Edits at the interface of a minibinder for a DUF3783 domain-containing protein

The target is a DUF3783 domain-containing protein from Oscillospiraceae; the sequence shown may be one domain of it.

Target sequence: MPKQTLLLYDPHGAPWVPKLRQMCAIQGLRLRTVEDADLGRPVAALAEGLRPAGEVQPFPPIPEPVLVFCSVGSQQLDRLLQALRKMEVPRTCLKAVLTQSNAQWPFYTLYEELSREREAMPG
Starting binder sequence: MSKEIKKLAVFFVEKKKPYGAYLVVIEGKISKEELAKIVNEAIKDAKTMEEKIKKTVEVLKKHGFKPNVVDQEDDDFNEKFGGKNINLVTIEVV

This is the structural model for those sequences.
Amino acid sequence: MPKQTLLLYDPHGAPWVPKLRQMCAIQGLRLRTVEDADLGRPVAALAEGLRPAGEVQPFPPIPEPVLVFCSVGSQQLDRLLQALRKMEVPRTCLKAVLTQSNAQWPFYTLYEELSREREAMPG
Amino acid sequence: MSKEIKKLAVFFVEKKKPYGAYLVVIEGKISKEELAKIVNEAIKDAKTMEEKIKKTVEVLKKHGFKPNVVDQEDDDFNEKFGGKNINLVTIEVV
């Protein structure tokens, strides 16, 4: 089975990220950081740490943190979401689950979809 | 209990880009409080993450441990800590 993984994009050094890294270390949740140069890579490739050589389609920087939970079961996900609240991760922080449908999207495309969904919610 | 030769780590985490987090990992019978005391004294005059890690390794060797430095995002770290029972002493690096 694929290893439980958290993808973290953190462009500005959010103050809750050190606690998030600590949680990943304690729980054995694999942490992988997404860099600006990787925004054109498929989400599933990033989850497995795959960065083949060659050119990647460039994208502008994302202005805010993005968290992607990969290969995490529903019970574990519920616990992780509760832990995020205790770490003062904002409720508006963009979060996604890696799925078959988004696995091959560039990371930036996933961000666009999440941003679009968040803007559509509050009236 | 004796199965509780614990995995402990001094967890150095950067607050600014470029982001990084490194652990100095040991196994042994030591409390988090004593580990923190030993390490904080050893690094009190160190300024960079590299200096803090070097001094931490030195002091832990002097206390009879076999410290390993691991990048948190390294697959070796994830394999070594693929479960529970890690005790962390967290040190933020500015």

All structures and binding effects described here are computed estimates, not measurements, and would need experiments to confirm them.

1. It would seem that p.Ala21Glu + p.Thr90Ile left predicted affinity for the target much lower, so the starting design remained the reference. Binder residue 21, in strand 2, had only grazed the target's Arg21. Thr90, in strand 4, had hydrogen-bonded to the target's Gln22, and isoleucine's side chain cannot do that, which may have contributed. The model gave no reliable placement for the candidate, and the two edits' shares cannot be separated.

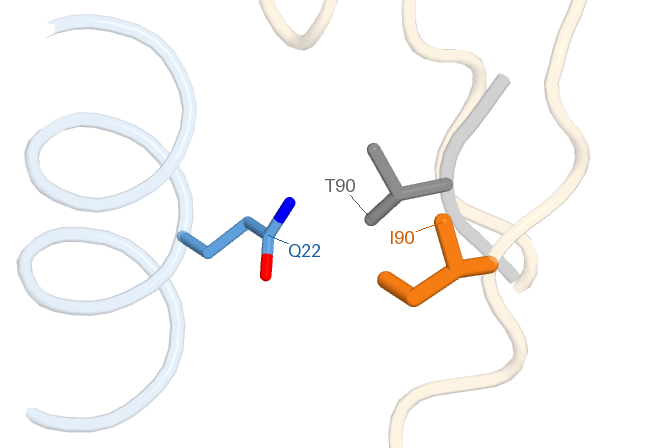
Close-up of p.Thr90Ile, with the old side chain in gray, the new one in orange and the target's Gln22 in blue. Here and below, any dashes link polar atoms that lie close in one sampled model; some don't hold up in repeat predictions, and the text doesn't count them.

2. Carrying p.Asn78Asp, the binder was, in relation to the reference, predicted to be impaired in binding, and the edit was dropped. Asn78, in helix 3 of the binder, had lain against the target's Arg30, while its backbone hydrogen-bonded to the target's Lys3. An acid might have been expected to suit these two basic residues. The earlier contacts therefore do not explain the loss, and the candidate's own contacts could not be read with confidence.

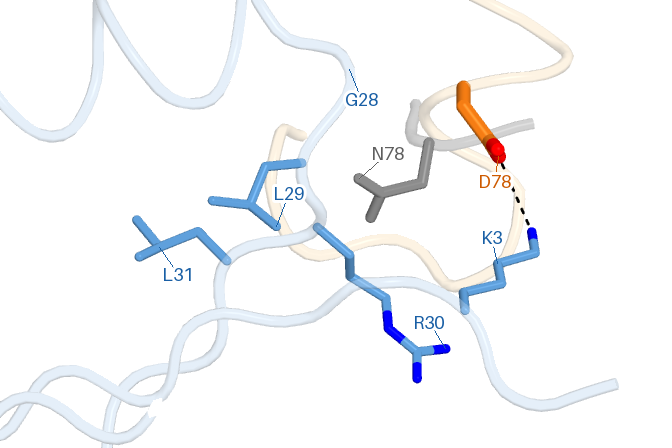
Close-up of p.Asn78Asp with the target's Lys3, Gly28, Leu29, Arg30 and Leu31.

3. The p.Glu73Asp variant was predicted to be a weaker binder than the reference, which stayed unchanged. Glu73 sits in a binder loop, where it had formed a salt bridge with the target's Arg21 and hydrogen bonds to both the side chain and the backbone of the target's Thr33. Aspartate keeps the negative charge on a shorter side chain, so lost reach is a plausible reason. No dependable pose was available to check it.

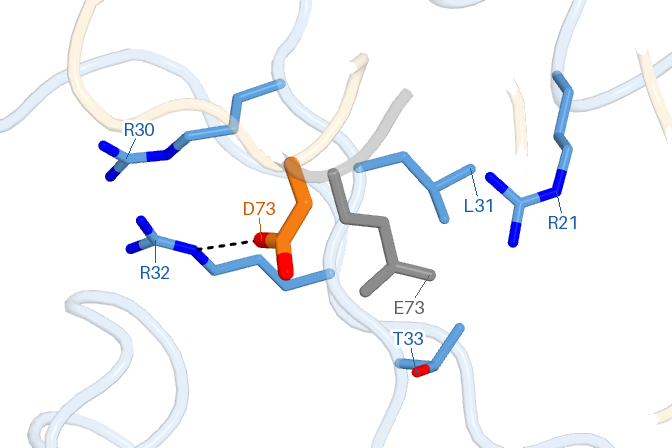
Close-up of p.Glu73Asp with the target's Arg21, Arg30, Leu31, Arg32 and Thr33.

4. The pair p.Phe77Leu + p.Leu88Val likely disfavored complex formation strongly, by prediction, and neither edit was kept. In the reference, Phe77 of helix 3 had touched the target's Ala25 only lightly, while Leu88 of strand 4 had rested on the target's Ile26. Both replacements are smaller, so a thinner nonpolar contact may be involved. The modelled interface was too uncertain to show this, and the pair does not reveal which edit mattered more.

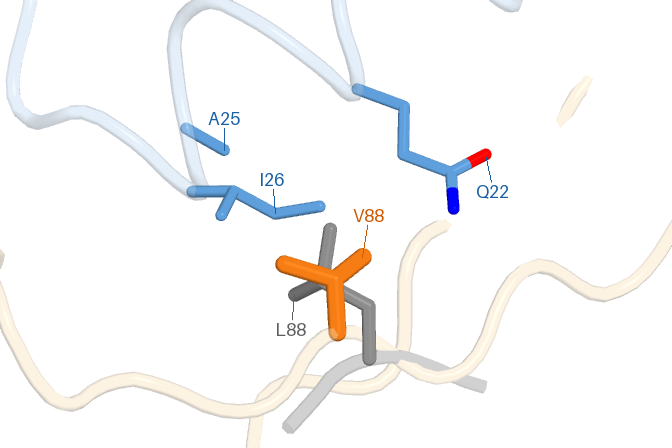
Close-up of p.Leu88Val, laid onto the earlier design's pose, with the target's Gln22, Ala25 and Ile26.

5. The predicted binding call for p.Ile86Leu against the target was a gain, and the edit was carried forward into a new reference. Residue 86 lies in a binder loop and made only slight contact with the target's Ala25 both before and after. The visible change was nearby, where the backbone of the binder's Gly83 gained a hydrogen bond with the backbone of the target's Ala25. Leucine is the same size as isoleucine but branches differently, which may have let the loop settle in another way.

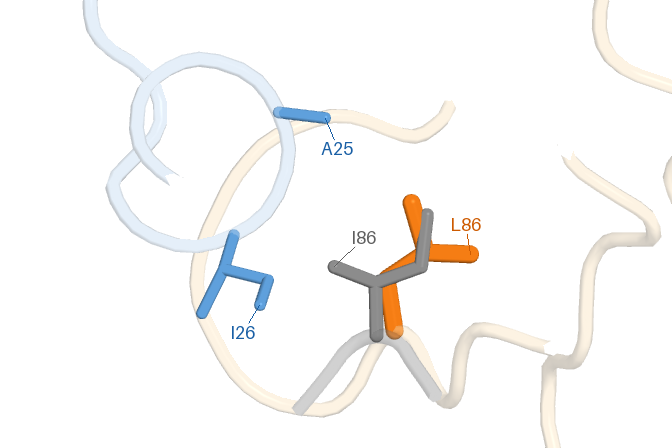
Close-up of p.Ile86Leu with the target's Ala25 and Ile26.

6. Once p.Gln72Val was considered, binding to the target was expected to decrease greatly relative to the reference, which still carried only p.Ile86Leu. Gln72, in a binder loop, had hydrogen-bonded to both the backbone and the side chain of the target's Arg21 and lain against that residue. Valine has no side-chain group that can hydrogen-bond, a likely reason for the predicted loss. The candidate's pose was too unsure to show what replaced these contacts.

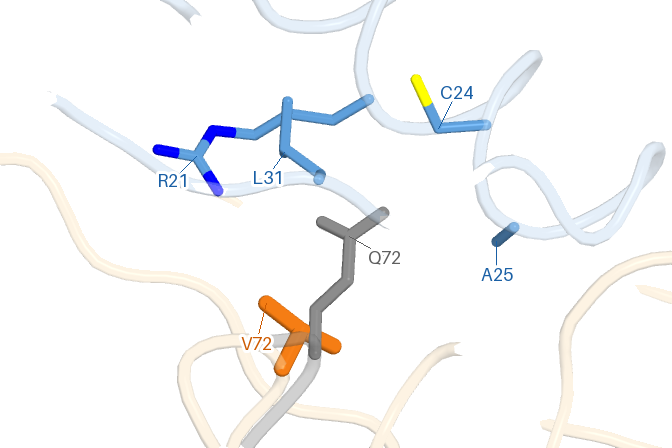
Close-up of p.Gln72Val, laid onto the earlier design's pose, with the target's Arg21, Cys24, Ala25 and Leu31.

7. It would seem that p.Phe77Met left predicted affinity for the target lower, and phenylalanine was retained. In the current reference, Phe77 of helix 3 rested firmly on the target's Ala25; methionine made only slight contact there. The backbone hydrogen bond between the binder's Gly83 and the target's Ala25 also disappeared. Methionine is nonpolar too, but it lacks the broad aromatic ring, which may be what this small alanine surface had been covered by.

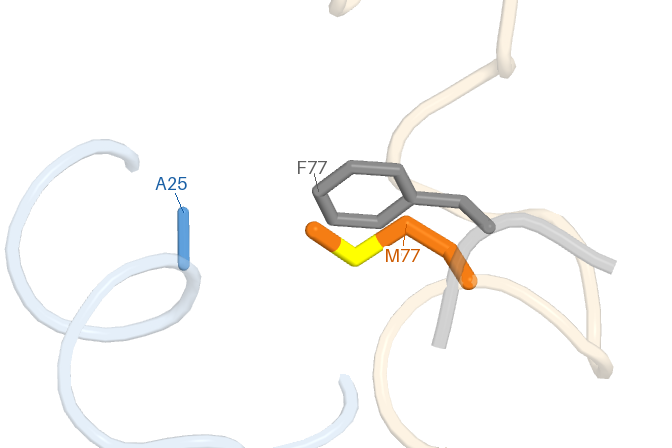
Close-up of p.Phe77Met with the target's Ala25.

8. Carrying p.Lys15Phe + p.Leu86Val, the binder was, in relation to the reference, predicted to be badly impaired in binding, and both edits were left out. Lys15 and Leu86 are loop residues of the binder that had only skimmed the target's Pro18 and Ala25, respectively. Such slight contacts do not account for so large a predicted drop. With no trustworthy interface for the candidate, the cause and each edit's share remain open.

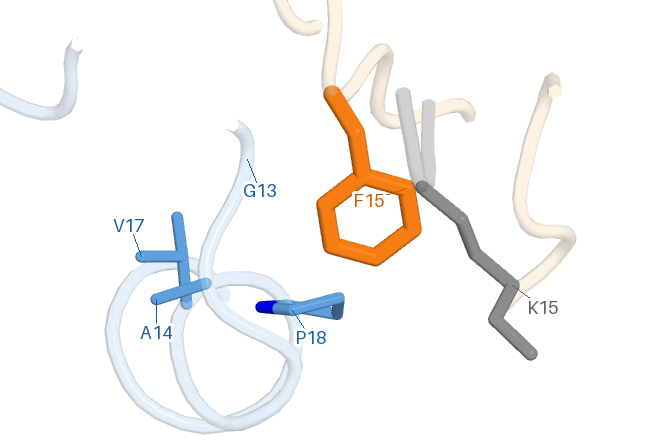
Close-up of p.Lys15Phe with the target's Gly13, Ala14, Val17 and Pro18.

9. The p.Asp75Gln variant was predicted to be a much weaker binder than the reference, so aspartate stayed. Asp75, in a binder loop, had formed a salt bridge with the target's Arg32. Glutamine is polar but uncharged and cannot make a salt bridge, which plausibly explains the result at a site facing a basic residue. The candidate's contacts could not be established.

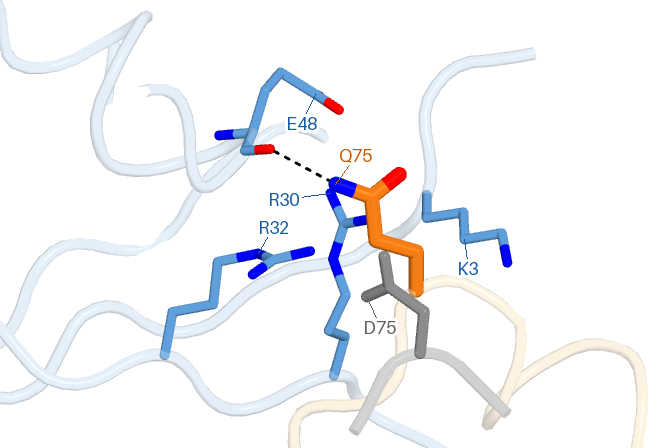
Close-up of p.Asp75Gln with the target's Lys3, Arg30, Arg32 and Glu48.

10. The combination p.Phe11Gln + p.Gly83Glu likely disfavored complex formation strongly, by prediction, and was not carried on. Phe11, in strand 1 of the binder, had lain across the target's Arg21 and Gln22, and the backbone of loop residue Gly83 had hydrogen-bonded to the backbone of the target's Ala25. Replacing an aromatic ring with a polar chain may have cost nonpolar contact. Still, the edits came together and no secure pose emerged, so neither can be singled out.

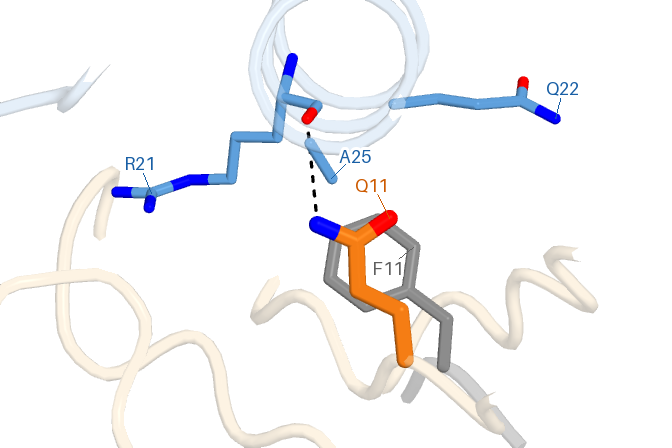
Close-up of p.Phe11Gln with the target's Arg21, Gln22 and Ala25.

11. The predicted binding call for p.Gln72Ala against the target was a large loss, and the reference kept Gln72. That loop residue's side chain had hydrogen-bonded to the target's Arg21, at both its backbone and its side chain. Alanine, like the valine tried earlier, offers no side-chain hydrogen bond, and it is also much smaller. The shared missing polarity is the simpler inference, although the candidate's interface was not resolved.

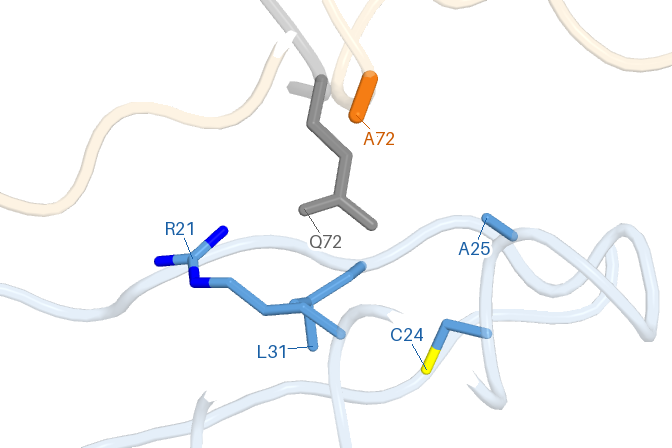
Close-up of p.Gln72Ala with the target's Arg21, Cys24, Ala25 and Leu31.

12. Once p.Glu79Val + p.Leu88Ile was considered, binding to the target was expected to decrease greatly relative to the reference, and both edits were set aside. Glu79, in helix 3 of the binder, had brushed the target's Lys3; Leu88, in strand 4, had rested on the target's Gln22 and Ile26. Valine removes a negative charge near a lysine, while isoleucine changes only the shape of a nonpolar side chain. The lost charge may matter, but the joint test and the unclear pose leave this unsettled.

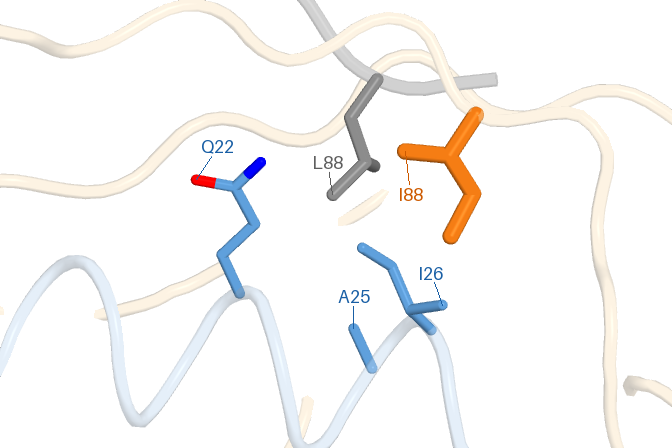
Close-up of p.Leu88Ile with the target's Gln22, Ala25 and Ile26.

13. It would seem that p.Gln72Leu + p.Glu79Asp left predicted affinity for the target much lower, and the reference did not change. The binder's Gln72 had again supplied hydrogen bonds to the target's Arg21, and Glu79 had only grazed the target's Lys3. Leucine is close to glutamine in size but cannot hydrogen-bond through its side chain, in keeping with the valine and alanine results. The shorter acid at 79 may also have contributed, and no contacts could be assigned reliably.

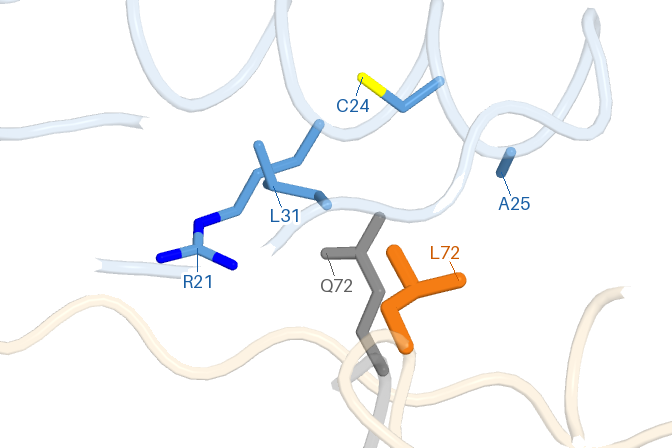
Close-up of p.Gln72Leu with the target's Arg21, Cys24, Ala25 and Leu31.

14. Carrying p.Leu23Ala + p.Asn78Pro, the binder was, in relation to the reference, predicted to be greatly improved in binding, and both edits joined p.Ile86Leu in a new reference. Residue 23, in strand 2, had no steady contact with the target before or after. At 78, near the start of helix 3, asparagine had touched the target's Arg30; proline lay against both Gly28 and Arg30. Elsewhere, the binder's Phe11 and Phe81 gained contact with the target's Ala25, and Asp75 gained a salt bridge with Lys3, while the Gly83 backbone bond to Ala25 was lost. Proline's nonpolar surface may suit this site, but the two edits were not separated.

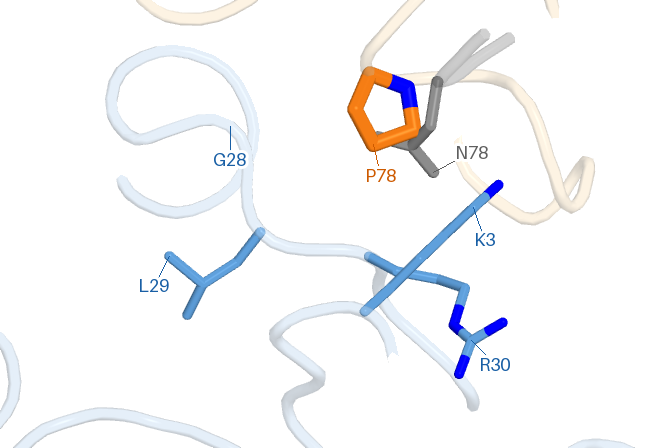
Close-up of p.Asn78Pro with the target's Lys3, Gly28, Leu29 and Arg30.

15. The p.Glu73Phe variant was predicted to be a much weaker binder than the reference, and Glu73 was kept. This loop residue had held a salt bridge with the target's Arg21 and a hydrogen bond to the target's Thr33. Phenylalanine offers neither charge nor a hydrogen-bonding side chain, a likely reason for the loss. Its pose was not predicted with confidence.

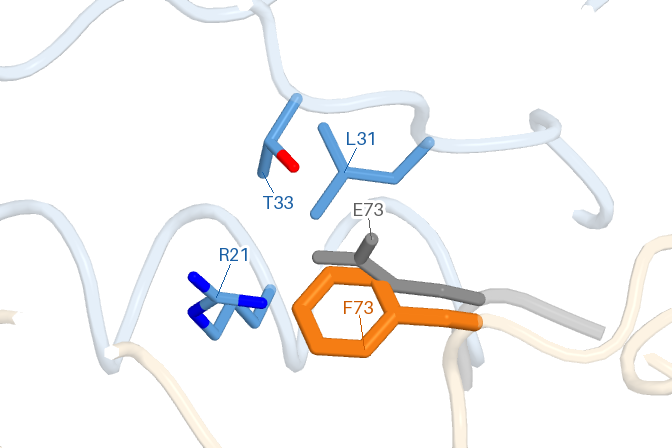
Close-up of p.Glu73Phe with the target's Arg21, Leu31 and Thr33.

16. The edit p.Tyr19Asp likely favored complex formation, by prediction, and was added to the reference. Residue 19, in a binder loop, only skimmed the target's Arg21 both as tyrosine and as aspartate. A negative charge near this arginine may help, though so light a contact is weak evidence. Nearby, the binder's Lys17 came to rest on the target's Gly13, while Lys84 lost its contact with the target's Gln27.

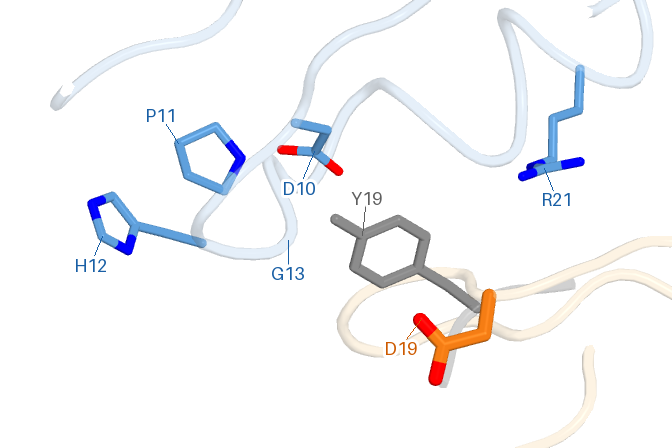
Close-up of p.Tyr19Asp with the target's Asp10, Pro11, His12, Gly13 and Arg21.

17. The predicted binding call for p.Leu88Asn against the target was a large loss, and leucine remained. Leu88, in strand 4 of the binder, had lain against the target's Gln22 and Ile26. Asparagine is smaller and polar, a poor match for nonpolar Ile26, which may explain the drop. The candidate's own arrangement was left uncertain.

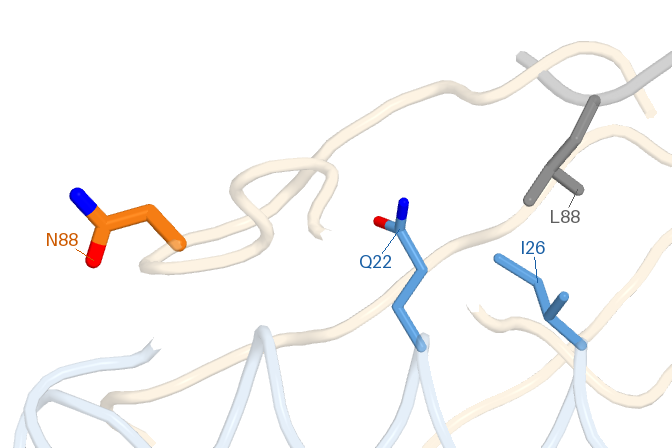
Close-up of p.Leu88Asn, laid onto the earlier design's pose, with the target's Gln22 and Ile26.

The best design overall was therefore the reference carrying p.Tyr19Asp + p.Leu23Ala + p.Asn78Pro + p.Ile86Leu. It was predicted to bind far more strongly than the start, through a confidently modelled interface.

Final binder sequence: MSKEIKKLAVFFVEKKKPDGAYAVVIEGKISKEELAKIVNEAIKDAKTMEEKIKKTVEVLKKHGFKPNVVDQEDDDFPEKFGGKNLNLVTIEVV

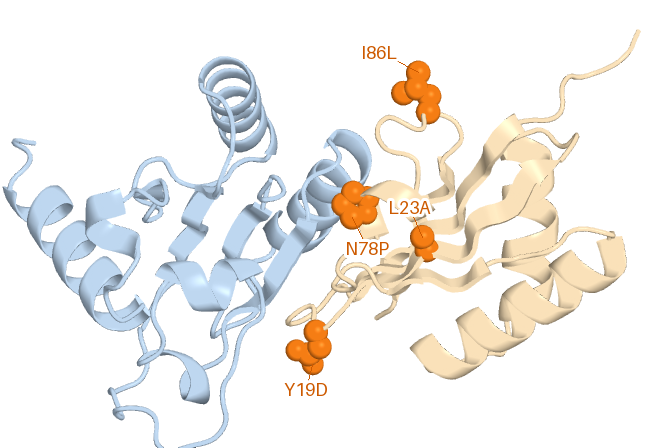
The whole final complex, with the target in pale blue, the binder in pale orange and the side chains that differ from the start as orange spheres.

What this target wants from a binder

The predictions favor matching the target's basic residues with precise polar and acidic side chains. At binder position 72, they favor glutamine, which hydrogen-bonds to the target's Arg21; valine and alanine each fared much worse, as did leucine in a pair. At 73, they favor glutamate, which reaches the target's Arg21 and Thr33; shorter aspartate and uncharged phenylalanine both lost ground. At 75, they favor aspartate, which in the final model bridges to Lys3, Arg30 and Arg32 of the target. Glu79 forms a salt bridge with Lys3 there, but its replacements were tried only in pairs.

Around the target's Ala25 and Ile26, the predictions favor nonpolar side chains of the right shape. Phenylalanine at 77 was preferred to methionine, and leucine at 88 to asparagine. Results for smaller or reshaped nonpolar residues at these sites point the same way but came from paired edits. Phe11 also appears useful, with the same reservation.

The gains are less easily explained. Leucine at 86 and aspartate at 19 were each favored alone, despite slight contacts of their own. Proline at 78 gained contact, but its benefit cannot be separated from that of alanine at 23. Aspartate at 78 was disfavored, a reminder that adding an acid near basic residues is not enough by itself. The choices to avoid are nonpolar residues at 72, loss of charge at 73 or 75, and a polar residue at 88.